The target is 7,8-dihydroneopterin aldolase from Ferrovibrio.

Target sequence: MTIHDRARAAWAEIPVPAITEASRPARRVFVRDLLLDALIGVYPEELTRAQKVLINMDLWVAETPGQPPRSYAEVVCYDNLVQRTKALLAEGHVGLVETLAERLAGLCLDDPRVLRTRVRVEKPDAIAEAAGVGVEIERRRG

Starting antibody Fv, numbered sequentially along each chain: VH: EVQLVQSGPELKKPGASVKVSCKASGYNITKHLMNWVRQAPGQGLEWMGWIFPTLGKKTYADDFKGRFVFSLDTSVSTAYLQISSLKAEDTAVYYCERIGLINNWGQGTLVTVSS VL: DIQVTQSPSSLSASVGDRVTITCITSTDIKDVLNWYQQKPGKVPKLLISGASTLQPGVPSRFSGSGSGTDFTLTISSLQPEDVATYYCLQSKEHPFTFGQGTKVEIK

Predicted complex (target, then binder):
Amino acid sequence: MTIHDRARAAWAEIPVPAITEASRPARRVFVRDLLLDALIGVYPEELTRAQKVLINMDLWVAETPGQPPRSYAEVVCYDNLVQRTKALLAEGHVGLVETLAERLAGLCLDDPRVLRTRVRVEKPDAIAEAAGVGVEIERRRG
Amino acid sequence: EVQLVQSGPELKKPGASVKVSCKASGYNITKHLMNWVRQAPGQGLEWMGWIFPTLGKKTYADDFKGRFVFSLDTSVSTAYLQISSLKAEDTAVYYCERIGLINNWGQGTLVTVSS
Amino acid sequence: DIQVTQSPSSLSASVGDRVTITCITSTDIKDVLNWYQQKPGKVPKLLISGASTLQPGVPSRFSGSGSGTDFTLTISSLQPEDVATYYCLQSKEHPFTFGQGTKVEIK
């Protein structure tokens, strides 16, 4: 390291943030605005009747440097995820949107290539004055 | 394929007890609410209540509190309706109904109470 | 308890006729009302949930409408296989309550 390199570092004394997991090479694979019927909630009208849930899932998938991405891997990833989401909702009643969000995050992280996921679950019809209410969580591997 | 197969018809005297079974297949009985619905001969449908294993709860309509008990045996995937101290007015077809994204009904069990 | 009054108690109509059945509830239940069909000698079948949502496999001649306290089931063109008793059910609050039923027959 030369004297000039140290001098540059001196006037950039404000620390450069360390490279974080969020700055690692990754592509975002996503399912946006997946609208499905679900048995969800604990109020009487929710126990015996399906309602719409609006689901958003973002997956940060480890990149393979230097190669064009193969669409096959991306298609398999999100198509499989959508089918597993449908199967999860058909399996039975889910008590809370928080519970569904956690289970969906688990599905996302089942693929070892997924480093991080963000899941949002909304009930668009629960409150007439709101476009939707719900929860958003973020989970990561490790 | 989801199926609910109920036990056969029962002929009972007043004061006796009966236990109607509803055997489930094609799904996990612990994940879904099970309604019970009654229909007296020539009459309309009457909601009796439900059992919901996911919440560990049961609910009964007022007319069915006391002598009517819902239960589950998860080891044999079967829901039960037990009626004690049978009365003539308990004569009816009793249905189980599984609540899912598509609802499924048992075929009904006729319980006849006569002296 | 929420009272559910269904009308008419019976009706007779010709094949092809438009048939309308109503349910009126004693309190506002928003859209939390189901319609069931029970053909003679058969088990009940859910036709419509949430006042207007047609269930899979139900013919498009069936429709539901309404919110609040007034609800309608419509059969746009009555067919012979629609001979049944129709029930509404409110599931807004416990105890859930059925209407008394409407028997539909062909003239």

All structures here are computed, and so is every verdict on whether a substitution strengthens, weakens or maintains binding; nothing is measured.

The first step is heavy-chain L101->Y, in CDR-H3, where the leucine packs against target D37, A38 and A90. Predicted affinity rises. The tyrosine lies against target A38, L39, A50 and L89 and hydrogen bonds to the backbone of L39 and L89. Elsewhere, heavy-chain L55 meets target V42 and light-chain S91 gains a hydrogen bond to target T48, while heavy-chain H32 loses its bond to target E91 and heavy-chain L33 leaves target T48. Tyrosine probably suits this site because its ring covers nonpolar side chains while its hydroxyl can reach main-chain polar groups. This variant becomes the parent sequence.

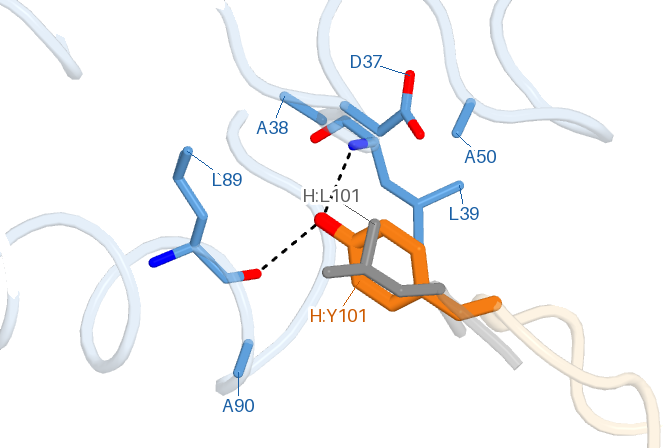
Heavy-chain L101->Y among target D37, A38, L39, A50, L89 and A90, with the old side chain in gray, the new one in orange and target residues in blue. Throughout, dashed lines are the polar contacts of just the one model drawn; the text goes by what most predictions agree on, which may be fewer bonds.

The next step is heavy-chain L33->W + F52->Y. L33, in CDR-H1, rests on target L47, and F52, in CDR-H2, rests on target L47 and H93. Predicted affinity falls sharply, and the variant has no reliable bound structure from which to read contacts. Enlarging two residues that share target L47 may crowd the site, but this step cannot apportion the blame. Neither substitution is kept.

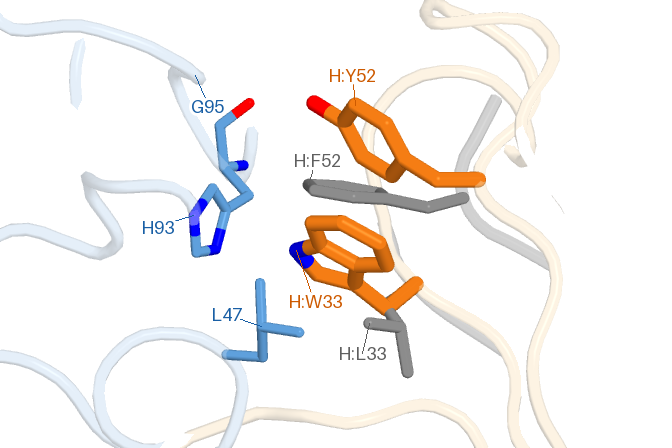
Heavy-chain L33->W + F52->Y overlaid on the parent pose, with target L47, H93 and G95.

Heavy-chain L33->I changes the branching of the leucine that touches target L47. Predicted affinity is essentially unchanged. Isoleucine makes the same contact, and hydrogen bonds appear from heavy-chain H32 and T54 to the backbone of target E91 and H93, respectively, with no evident net benefit. An aliphatic side chain of this size seems to serve in either shape. The parent sequence keeps leucine.

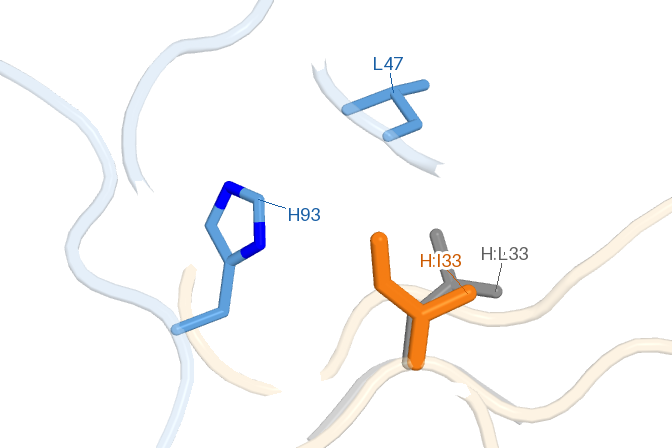
Heavy-chain L33->I beside target L47 and H93.

Heavy-chain F52->Y, now on its own, adds a hydroxyl to the ring that lies against target L47 and H93. The modelled interaction gets much weaker, and again the antibody cannot be placed with confidence. The hydroxyl may lack either room or a polar partner, though there are no contacts to confirm this. This substitution alone is enough to account for the earlier double substitution's result, which leaves the effect of tryptophan at heavy-chain 33 unknown. F52 stays.

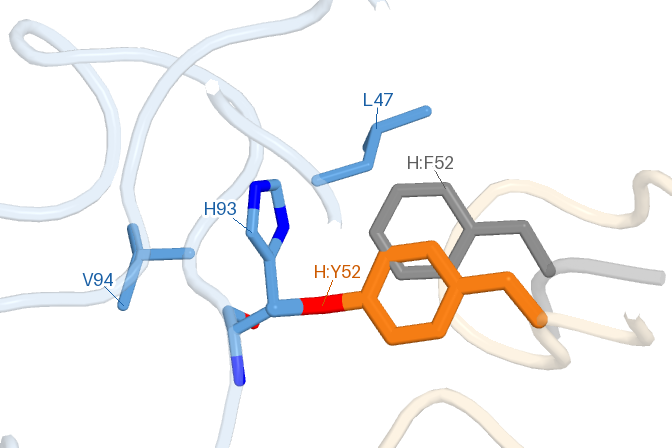
Heavy-chain F52->Y near target L47, H93 and V94.

The following step is light-chain G50->S + F96->Y. G50, in CDR-L2, only grazes target R49, while F96, in CDR-L3, packs against target P44 and T48. Predicted affinity increases. The serine hydrogen bonds to R49, and the tyrosine keeps the ring's contacts while adding a hydrogen bond to the backbone of P44. Light-chain V32 also settles against R49, although light-chain D31 loses a backbone hydrogen bond to it. Each new hydroxyl finds a partner for little added bulk, which plausibly explains the gain, but their separate shares are unknown. Both enter the parent sequence.

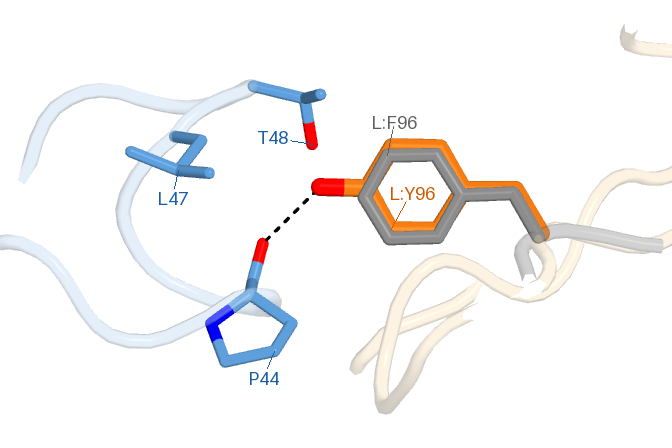
Light-chain F96->Y with target P44, L47 and T48.

Heavy-chain Y101->F + light-chain S91->D alters both third CDRs. Y101 packs on target D37, A38, L39, A50 and L89 and bonds to the backbone of L39 and L89; S91 hydrogen bonds to target T48. Predicted affinity holds roughly level. Phenylalanine retains most of the packing but loses the L89 contact and the backbone bonds. Aspartate keeps the bond to T48 and forms a salt bridge with target R49, while light-chain D31 loses its own bridge to that arginine and light-chain V32 stops packing on it. One salt bridge thus replaces another. The ring may supply much of the value of position 101, or a loss there may be offset by the aspartate. The parent sequence is unchanged.

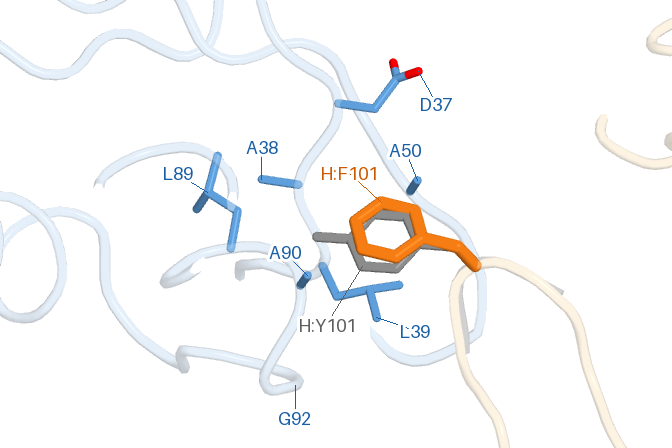
Heavy-chain Y101->F among target D37, A38, L39, A50, L89, A90 and G92.

Heavy-chain Y101->L + light-chain H94->W restores the original leucine in place of the tyrosine bonded to target L39 and L89, and enlarges a CDR-L3 histidine that rests on target P44. Predicted affinity decreases. Leucine returns to target D37, A38 and A90 without backbone bonds, and tryptophan touches target P44 and L47. Heavy-chain L33 and I99 pick up some packing, but heavy-chain L55 leaves target V42, light-chain S91 loses its bond to target T48, and light-chain Y96 no longer packs on P44. Much of this reverses the first step, so the loss of tyrosine is a likely cause, although the tryptophan may contribute. Both substitutions are dropped.

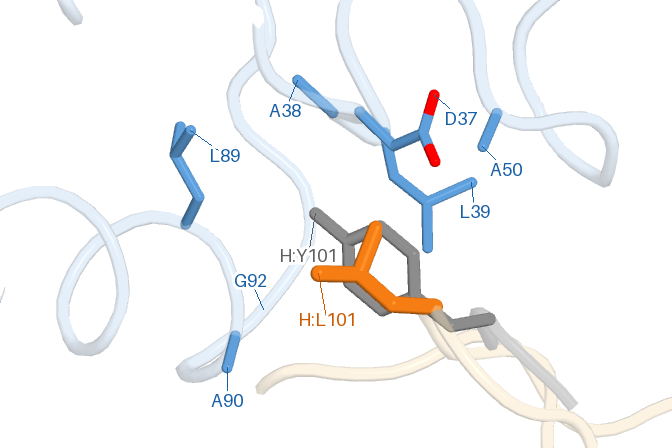
Heavy-chain Y101->L among target D37, A38, L39, A50, L89, A90 and G92.

Heavy-chain G100->D places a charged side chain in CDR-H3, where the glycine makes only glancing contact with target L39. There is a steep fall in predicted affinity, and no dependable model of the complex emerges. A carboxylate beside a leucine could be costly to bury, or the loop may need the backbone freedom of glycine to position Y101. The parent sequence retains glycine.

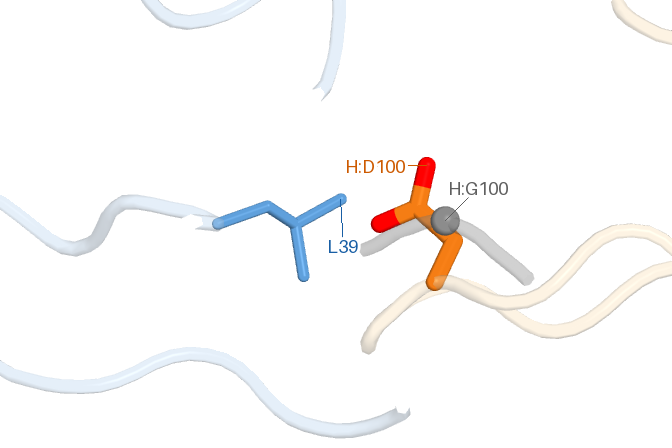
Heavy-chain G100->D next to target L39.

Heavy-chain F52->L exchanges the ring that contacts target L47 and H93 for an aliphatic side chain. The modelled interaction gets stronger. Leucine gives up L47 and touches only H93, but its neighbours close in: heavy-chain T54 now packs on H93 and hydrogen bonds to it, and heavy-chain L55 packs on it too. A smaller residue that is still nonpolar seems to let CDR-H2 fit more closely around the histidine, in line with the poor result for the larger, more polar tyrosine. L52 joins the parent sequence.

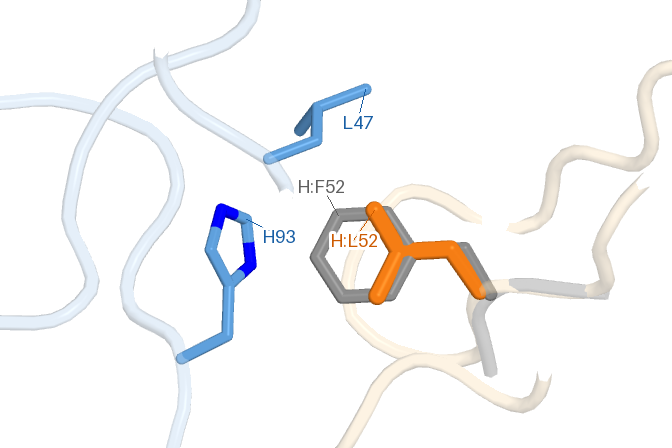
Heavy-chain F52->L with target L47 and H93.

Heavy-chain L55->Y replaces the CDR-H2 leucine lying against target V42 and H93. Predicted affinity falls. The tyrosine instead packs on target G95 and hydrogen bonds to the backbone of target L96. Heavy-chain T54 loses its hold on H93, and light-chain S91 loses its bond to target T48. The new contacts apparently do not repay the disruption around H93, so leucine remains.

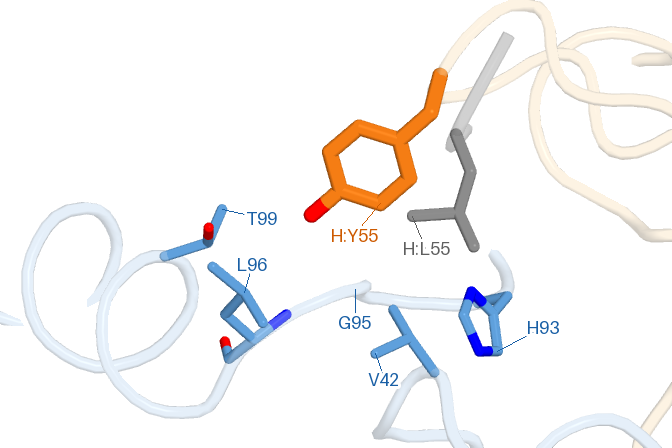
Heavy-chain L55->Y among target V42, H93, G95, L96 and T99.

Light-chain Y96->W replaces the tyrosine that packs on target P44 and T48 and bonds to the P44 backbone. Little changes in predicted affinity. Tryptophan lacks that hydrogen bond but extends the packing to target L47, while light-chain S91 gains packing on T48 and a main-chain hydrogen bond with target E45. These gains probably balance the lost bond, suggesting that the site has room for either ring. The parent sequence keeps tyrosine.

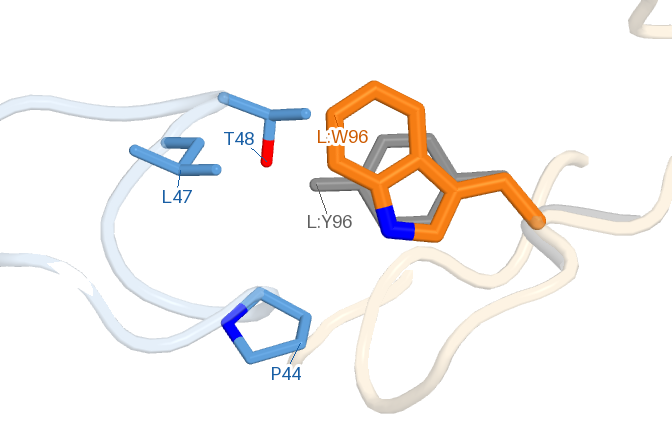
Light-chain Y96->W with target P44, L47 and T48.

Heavy-chain K31->N is in CDR-H1. The lysine packs on target E91, shares a backbone-to-backbone hydrogen bond with target H93, and sits near the like charge of target R103. Predicted affinity stays about where it was. Asparagine preserves the packing and the H93 bond, removes the charge and adds a bond to the E91 backbone. The contacts do not show why this brings no gain; perhaps the main chain matters most here. The substitution is not adopted.

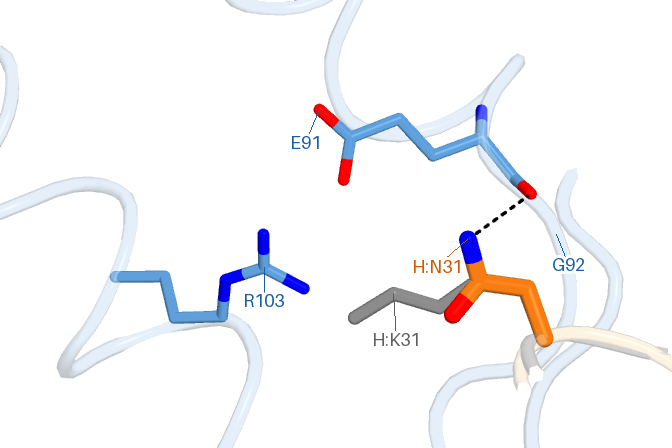
Heavy-chain K31->N near target E91, G92 and R103.

Heavy-chain L52->T puts a shorter, polar residue where leucine packs against target H93. Predicted affinity decreases greatly, and the binding geometry becomes too uncertain to interpret. Taken with phenylalanine and tyrosine, this suggests that the position needs a wholly nonpolar side chain of moderate size, since both residues bearing a hydroxyl fare badly. Leucine is retained.

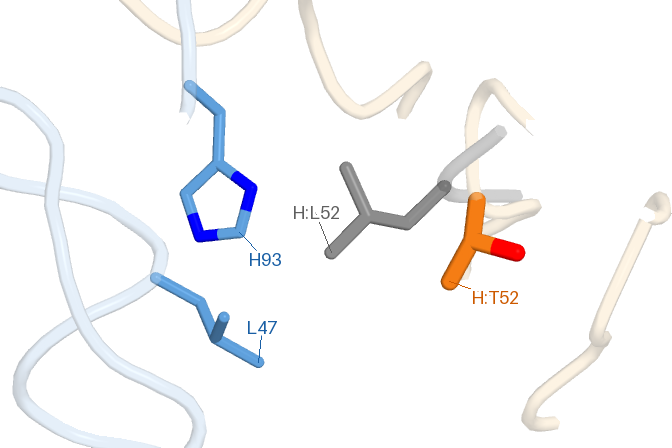
Heavy-chain L52->T overlaid on the parent pose, with target L47 and H93.

Heavy-chain L33->Y introduces an aromatic ring at the leucine that touches target L47. The modelled interaction gets far weaker. Tyrosine keeps L47 and reaches target H93, but heavy-chain L52 and T54 both lose their contacts with that histidine. Light-chain S91 gains some packing on target T48. The ring likely displaces CDR-H2 from H93, which the compact isoleucine would be too short to do. The parent sequence stays as it is.

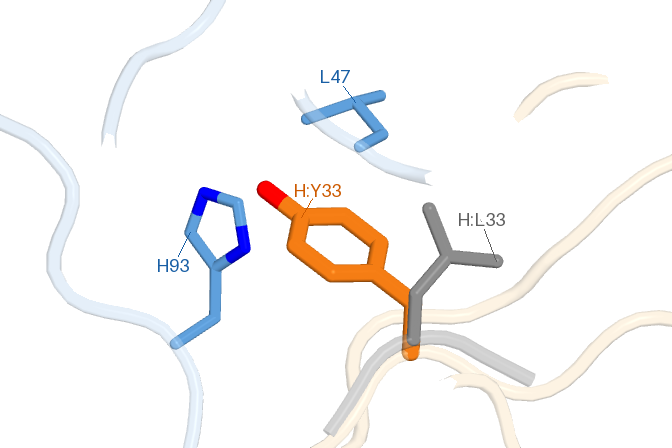
Heavy-chain L33->Y beside target L47 and H93.

Heavy-chain L55->S shrinks the side chain that spans target V42 and H93. Predicted affinity falls by a wide margin. Serine makes no lasting contact with the target, presumably because it is too short and polar to cover this patch. Since tyrosine also leaves these residues, the position appears to favor a medium-sized aliphatic side chain. L55 stays.

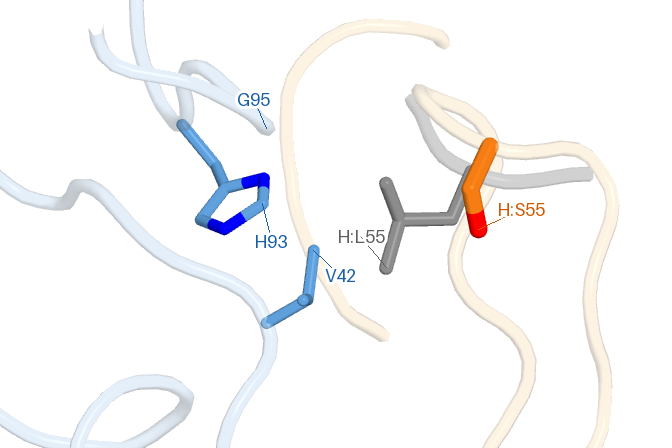
Heavy-chain L55->S near target V42, H93 and G95.

Light-chain E93->L changes a CDR-L3 glutamate that just brushes target P44. The modelled interaction is about as strong as before. Leucine is equally distant from the proline, so the position probably lies too far toward the edge of the interface for its chemistry to matter much. The substitution is not carried forward.

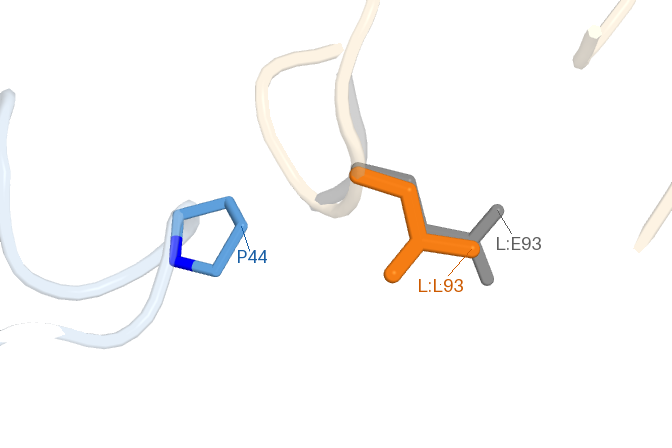
Light-chain E93->L near target P44.

The best design overall is the parent sequence established by heavy-chain F52->L. It carries heavy-chain F52->L + L101->Y and light-chain G50->S + F96->Y. Its predicted affinity is far higher than that of the starting antibody, and its interface is modelled with confidence.

Final sequence: VH: EVQLVQSGPELKKPGASVKVSCKASGYNITKHLMNWVRQAPGQGLEWMGWILPTLGKKTYADDFKGRFVFSLDTSVSTAYLQISSLKAEDTAVYYCERIGYINNWGQGTLVTVSS VL: DIQVTQSPSSLSASVGDRVTITCITSTDIKDVLNWYQQKPGKVPKLLISSASTLQPGVPSRFSGSGSGTDFTLTISSLQPEDVATYYCLQSKEHPYTFGQGTKVEIK

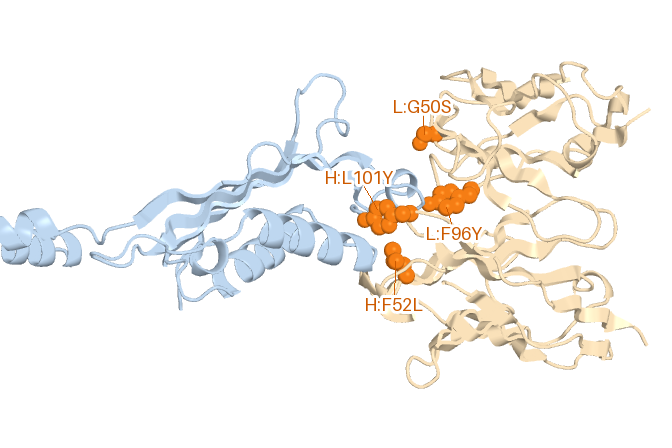
The whole final complex, with the target in pale blue, the antibody in pale orange and the side chains that differ from the start as orange spheres.

Against this target, the predictions favor an aromatic residue at heavy-chain 101, with tyrosine best supported, covering target A38, L39, A50 and L89 and bonding to the backbone. Around target H93, they favor leucines at heavy-chain 52 and 55, with T54 supplying a hydrogen bond. Target L47 is met by heavy-chain W50 and by leucine or isoleucine at heavy-chain 33. Heavy-chain 31 and 32 engage the backbone of target E91 to H93, with lysine or asparagine acceptable at 31.

On the light chain, the predictions favor tyrosine or tryptophan at 96 against target P44 and T48, and small polar residues at 50 and 91 bonding to target R49 and T48, although serine 50 is tested only together with tyrosine 96. Light-chain D31 and K92 complement the charges of target R49 and E45, while light-chain 93 appears permissive.

The predictions argue against tyrosine at heavy-chain 33, 52 or 55, threonine at 52, serine at 55 and aspartate in place of heavy-chain G100. In these models, a new contact is of little use if it costs the close fit around target H93.